# Mutating a minibinder against shikimate kinase

The target is bacterial shikimate kinase.

Target sequence: MKSFCFIGLPHSGKSLFGRKISSIINKKYIDTDNIIKKKFNNNNLNDIILNKGEKQYLKEESKVIKHINKNNIILSTGGSAIYCKDGMNHIKNNLNCEIIYLKLSLKEFNNRLIDYNSRGIINPNNLSINNLYEERVYLYNMYKDISFDADNKVELYRKLIKYFN

Starting binder: QKKPLDPDDEADYKVLLKMLKKAVKETGNPEFKEMLEYVKEQRDPKFFNAVFEKYLEVHIEGDEDAAREAMLELYKKRAKQ

Computed backbone of the complex, before any changes:
């Protein structure tokens, strides 16, 4: 039974299209950000990140990922999951997920990002926004099995539906 | 004899047929069955691409019912041609 995991930058559509696709193909949908929000009783993920600090947040994110033990699922992770090596290993090797990278261009990422500093974006190496983008793109490409351009939501959804039918 | 479709149009056509078959089964609305038969007979890429695009646009912001209604609206409007 095949499972799939959506990865990508914040606002790339992981949760939106993860939910839509899971409904279309009748697979259980799991969103690690929702599990984290429930665990800490806070619907604002950025508040959780700021309150715990990045190092502790990544540890908690890794724990949430590694606790997942279901097959035949659609899984969406937070944009920072690729910093959690043990978590990503669990997704790929224990959950046997095909990893789908939703790619934003730098321009579209910046367009969707209103205020980088106030959003609590995980930045473990204290990089500029451009260098953080480059680091994340490298990591997403390292883990992915397949990718889709996500700059246009309608075209992305069209390609995802065709891929899963 | 039906004119062959290019590969992208053929893929969109097959997805639209599946979506319409599901709409027939889940809603019981005979208009979807009528639409399904029209799409199968005409195989017109201008029409079925427009329907598929409308479904996608509406489904992103809304739900399955809204997207299905948007498809029916396009189907009904084709009769004004």

All structures and binding outcomes here come from computed models of the complex, and none were measured.

## Step 1: L56Y

The binder bearing L56Y was predicted to stick to the target far worse than the parent, here the starting design. L56, on binder helix 3, had nestled against the target's V154, Y157, R158 and I161. With tyrosine there, no reliable binding arrangement emerged. A bulky ring with a polar tip probably could not fit the space that leucine filled, and L56 stayed.

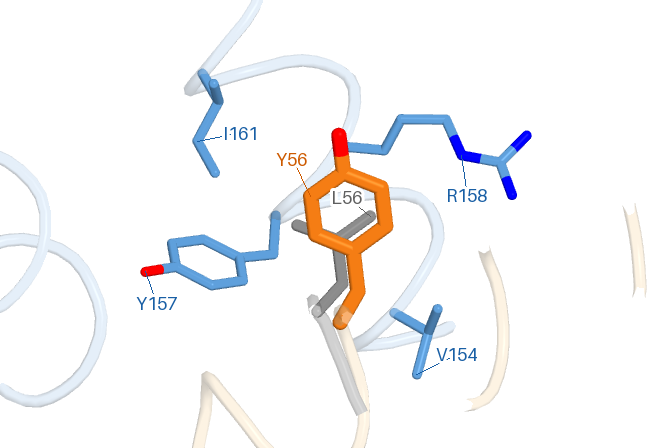
L56Y beside target V154, Y157, R158 and I161, with the old side chain in gray, the new one in orange and target residues in blue. Only one of the repeated predictions is pictured each time, with dashes for its possible hydrogen bonds; the discussion ignores those that don't recur across predictions.

## Step 2: E53M + H59Q

E53M + H59Q produced much weaker predicted binding. On helix 3, E53 had sat near the target's similarly charged E155, while H59 had packed and hydrogen-bonded with target K20 and Y157. The variant could not be placed with confidence. Losing the histidine ring is a plausible cause, but methionine may also have contributed. Neither mutation was kept.

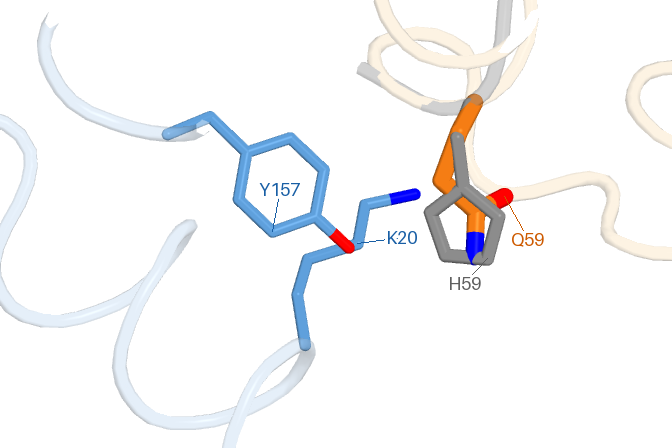
H59Q laid onto the parent's pose, with target K20 and Y157.

## Step 3: E53T

E53T was a probable improvement in binding. Threonine removed the negative charge near target E155 and formed a hydrogen bond with target R158. Relief of repulsion, the new bond or both could explain the gain. This variant became the parent.

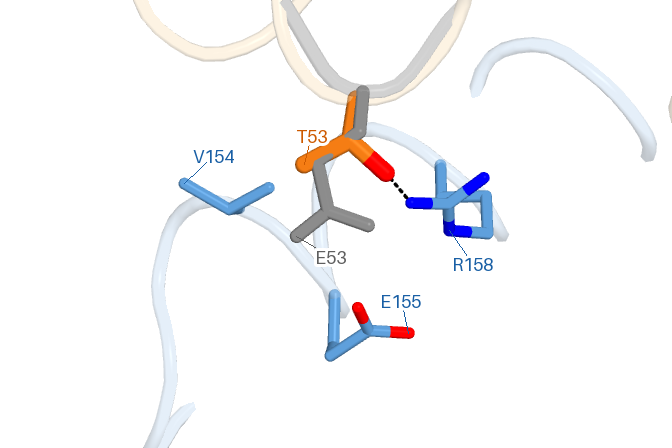
E53T with target V154, E155 and R158.

## Step 4: T53A + I60A

T53A + I60A rendered the binder far less potent at binding in the prediction. T53 had bonded to target R158, and I60, further along helix 3, had rested against target F17, K153, V154 and Y157. The double mutant found no convincing position on the target. Alanine offers neither a hydroxyl nor much greasy surface, so either loss could have mattered. Both mutations were dropped.

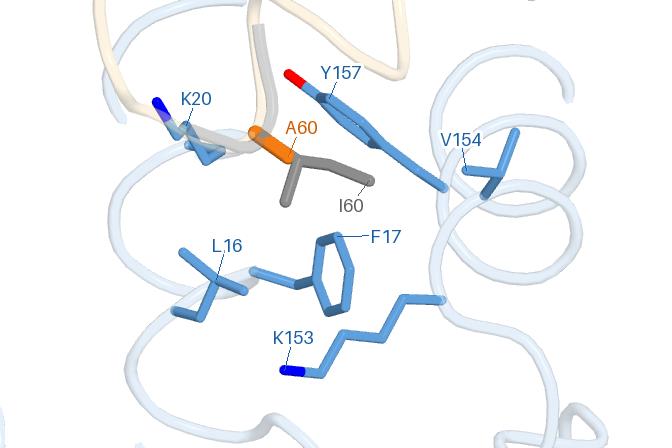
I60A laid onto the parent's pose, with target L16, F17, K20, K153, V154 and Y157.

## Step 5: D8E + M19L

With D8E + M19L, the result was a tighter predicted binder than the parent. Both positions lie on helix 1. Residue 8 only grazed target K162 before and after, whereas L19 packed against target I161, where methionine had made no steady contact. Meanwhile, binder D12 stopped packing against target K162, and binder V15 against target N165.

The new hydrophobic contact is an appealing explanation, though the pairing leaves the credit uncertain. Both mutations joined E53T in the new parent.

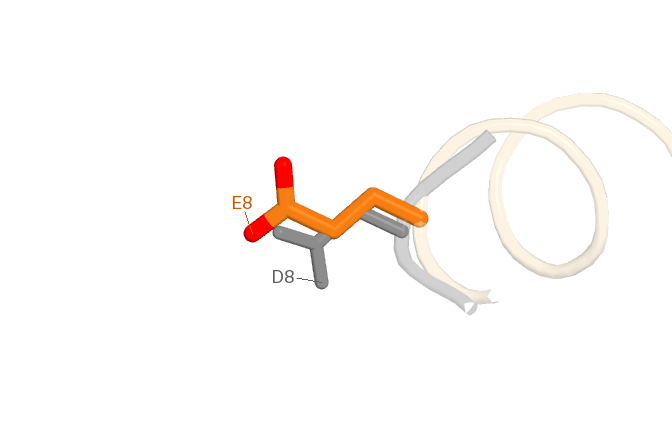
D8E, with no target residue near enough to be drawn.

## Step 6: V15A + K46E

For the V15A + K46E variant, binding probably deteriorated. V15, on helix 1, had packed against target I161 and K162, but alanine only brushed those residues and N165. Position 46, on helix 3, had no lasting target contact with either charge. Binder L56 picked up a contact with target I161. The thinner packing at 15 may explain the decline, although this step could not exclude the charge reversal. The parent stayed.

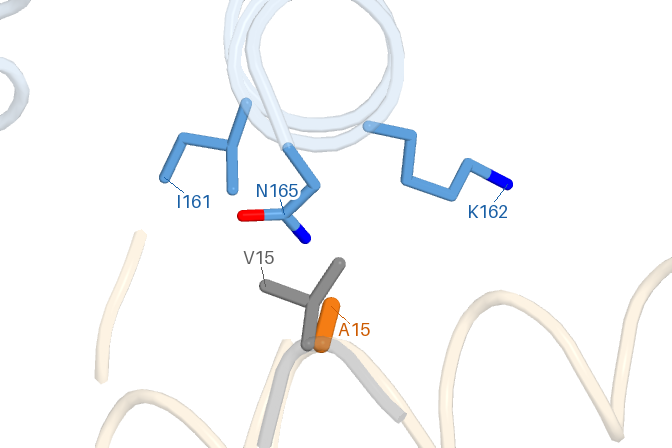
V15A with target I161, K162 and N165.

## Step 7: D9E + F47L

The binder bearing D9E + F47L was expected to stick about as well as the parent. Neither position 9 on helix 1 nor position 47 on helix 3 engaged the target steadily, before or after, which fits the neutral result. Binder L56 lost its packing on target V154 and binder H59 a hydrogen bond to target K20, with no evident cost. The pair was not carried forward.

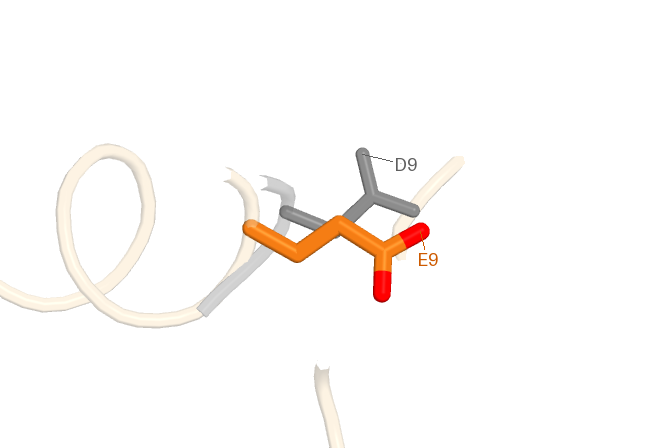
D9E, with no target residue within drawing range.

## Step 8: K22R + L74A

K22R + L74A gave weaker predicted binding. K22, on helix 1, had skimmed target I24, and arginine made similarly faint contact with target S23 and I24. Position 74, on helix 4, had no steady target contact in either form. These contacts do not explain the loss. Trimming the leucine might have loosened the binder's own fold, but that is conjecture. Both were discarded.

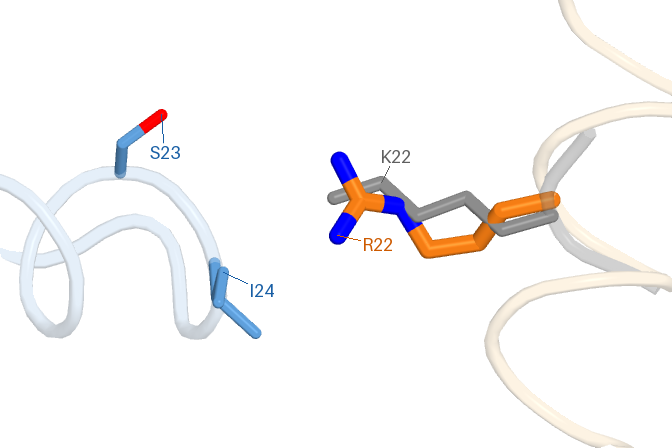
K22R with target S23 and I24.

## Step 9: V15A

V15A alone was a probable impairment. Once again, valine's packing on target I161 and K162 gave way to glancing contacts with those residues and N165. Elsewhere, binder K22 gained a hydrogen bond to the backbone of target I24 and binder L56 reached target I161, while binder H59 lost a hydrogen bond to target K20.

V15A therefore did not need K46E to lower predicted binding. Valine's branched side chain seems to fill space that a lone methyl group cannot, and it was retained.

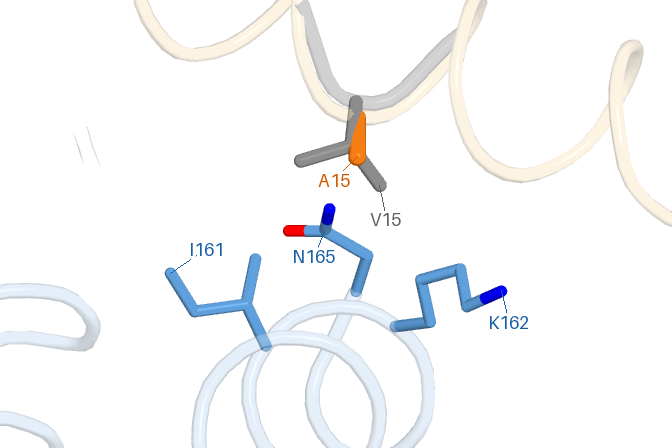
V15A on its own, with target I161, K162 and N165.

## Step 10: K22A

K22A left the modelled binder about as potent at binding as before. The faint touch on target I24 disappeared with the lysine, suggesting that it had contributed little. The parent kept K22.

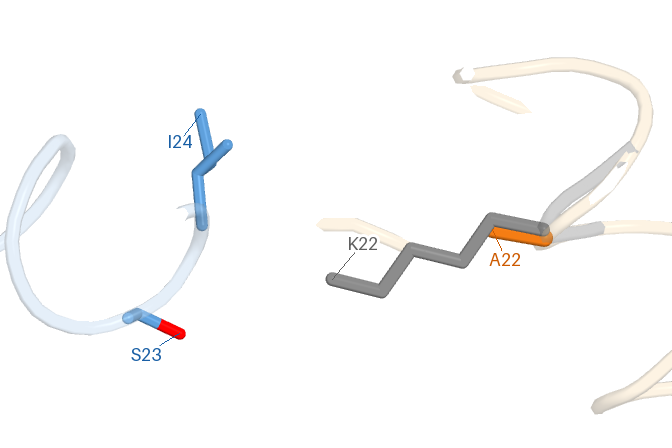
K22A with target S23 and I24.

## Step 11: I60E

I60E made for a far looser predicted binder than the parent. Isoleucine had lain against target F17, K153, V154 and Y157, and with glutamate no dependable pose was found. Despite the lysine, this patch is largely nonpolar, and burying a carboxylate there would likely cost more than any charge pairing could repay. I60 stayed.

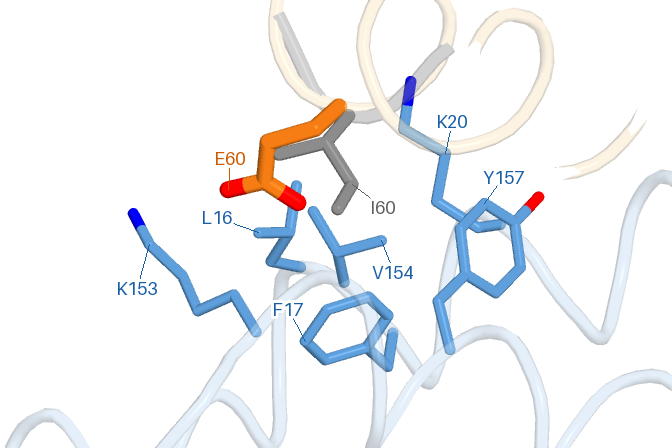
I60E laid onto the parent's pose, with target L16, F17, K20, K153, V154 and Y157.

## Step 12: L56I + H59L

For L56I + H59L, binding probably deteriorated sharply. I56 still met target V154, Y157 and R158, as leucine had. L59 kept the backbone hydrogen bond to target K20 and the packing on Y157, but lost histidine's other hydrogen bonds to both residues, along with its packing on K20.

The changes spread further. Binder V15, E57 and I60 lost their packing on target I161, V154 and F17, respectively. Binder K22 gained a bond to the target's I24 backbone, and binder F52 reached target K162. Leucine's inability to replace histidine's polar contacts may be the problem, though isoleucine's different branching could also have shifted the helix. Neither mutation was adopted.

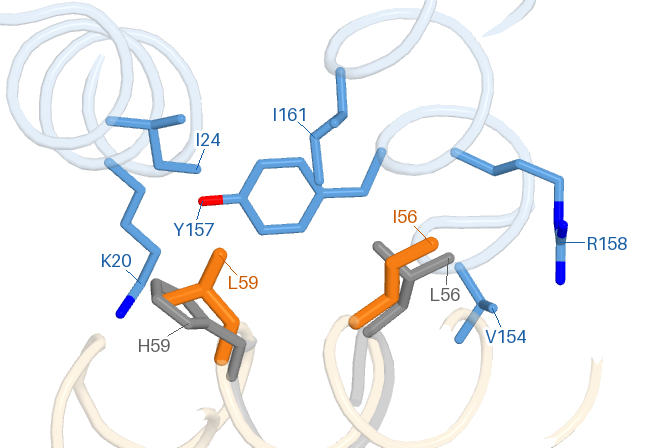
L56I + H59L with target K20, I24, V154, Y157, R158 and I161.

## Step 13: F52K

The binder bearing F52K was predicted to hold the target far more poorly than the parent. F52, on helix 3, had leaned against target R158 and I161, and the lysine variant had no trustworthy docked structure. An aromatic ring can lie along an arginine and cover a hydrophobic neighbor. Lysine presumably gave up that surface while bringing a positive charge close to R158. F52 remained.

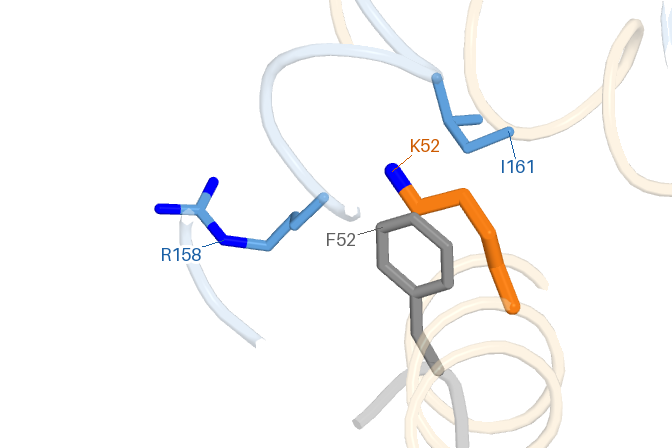
F52K with target R158 and I161.

## Step 14: I60K

I60K produced much weaker computed binding. The model could not settle on a pose once lysine replaced the isoleucine that had met target F17, K153, V154 and Y157. Since both charges fared badly here, the patch appears to need a hydrophobic partner, which also fits the alanine-containing variant in step 4. The parent was unchanged.

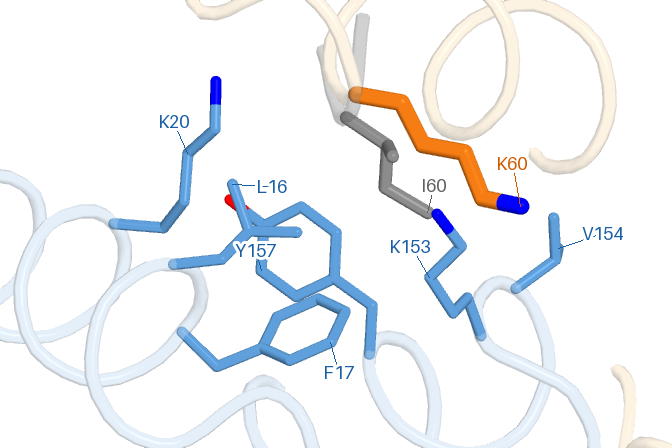
I60K laid onto the parent's pose, with target L16, F17, K20, K153, V154 and Y157.

## Step 15: K22Y

K22Y was a probable setback for binding. Tyrosine lost lysine's light touch on target I24, and binder H59 lost a hydrogen bond to target K20. Neither clearly explains the result, since each had been lost harmlessly in an earlier step. With alanine tolerated and the arginine and tyrosine variants worse, extra bulk may be unwelcome here, though arginine came with a second mutation. K22Y was set aside.

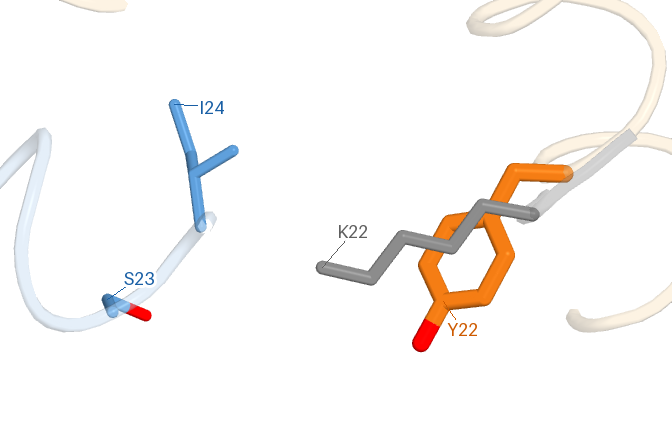
K22Y with target S23 and I24.

## Step 16: F52Y

F52Y rendered the binder neither clearly more nor less potent in predicted binding. Tyrosine kept the packing on target R158 but not on I161. Binder D12 gained packing on target R158, while binder V15 lost it on target K162. Set beside F52K, this suggests that an aromatic ring is the useful feature and an added hydroxyl is tolerable. The parent kept phenylalanine.

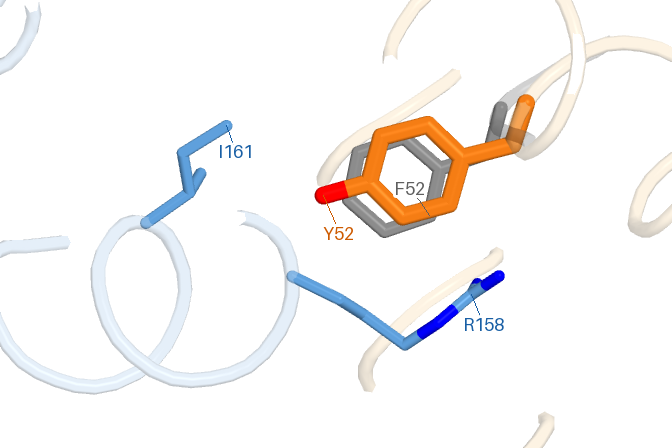
F52Y with target R158 and I161.

## The final design and what the target wants

The best design was the one from step 5, carrying D8E + M19L + E53T. It was predicted to bind far better than the starting design, with a confidently modelled interface.

Final binder: QKKPLDPEDEADYKVLLKLLKKAVKETGNPEFKEMLEYVKEQRDPKFFNAVFTKYLEVHIEGDEDAAREAMLELYKKRAKQ

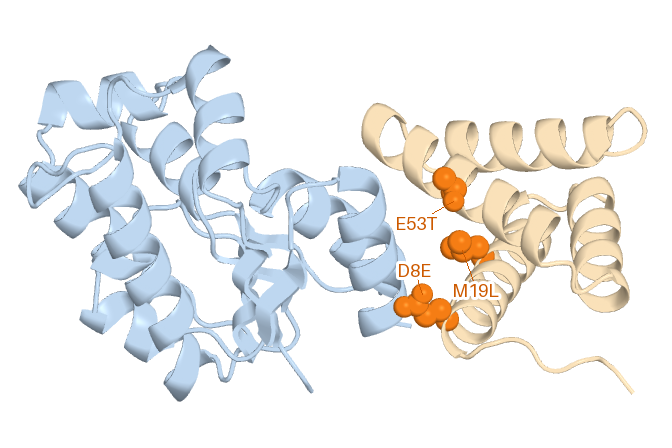
The final complex, with the target in pale blue, the binder in pale orange and the side chains that differ from the start as orange spheres.

The predictions favor a hydrophobic center on binder helix 3. That means an aromatic ring at 52 against target R158, leucine at 56 against target V154, Y157 and R158, and isoleucine at 60 against target F17, K153, V154 and Y157. Histidine at 59 supplies packing and hydrogen bonds to target K20 and Y157, though it was only replaced in double mutants. Threonine was preferred to glutamate at 53. Its bond to target R158 was not a feature of the final interface, so removing the charge near target E155 may be the more lasting benefit.

On helix 1, the models favor valine at 15 against target I161 and K162. Leucine at 19 also covers I161, though its benefit was never separated from D8E. Other contacts went untested by mutation: binder D12 formed salt bridges with target R158 and K162, binder E57 packed on target V154, and the backbone of binder G62 bonded to target K20.

The predictions argue against either charge at 60, lysine at 52, tyrosine at 56 or 22, and shrinking V15 to alanine.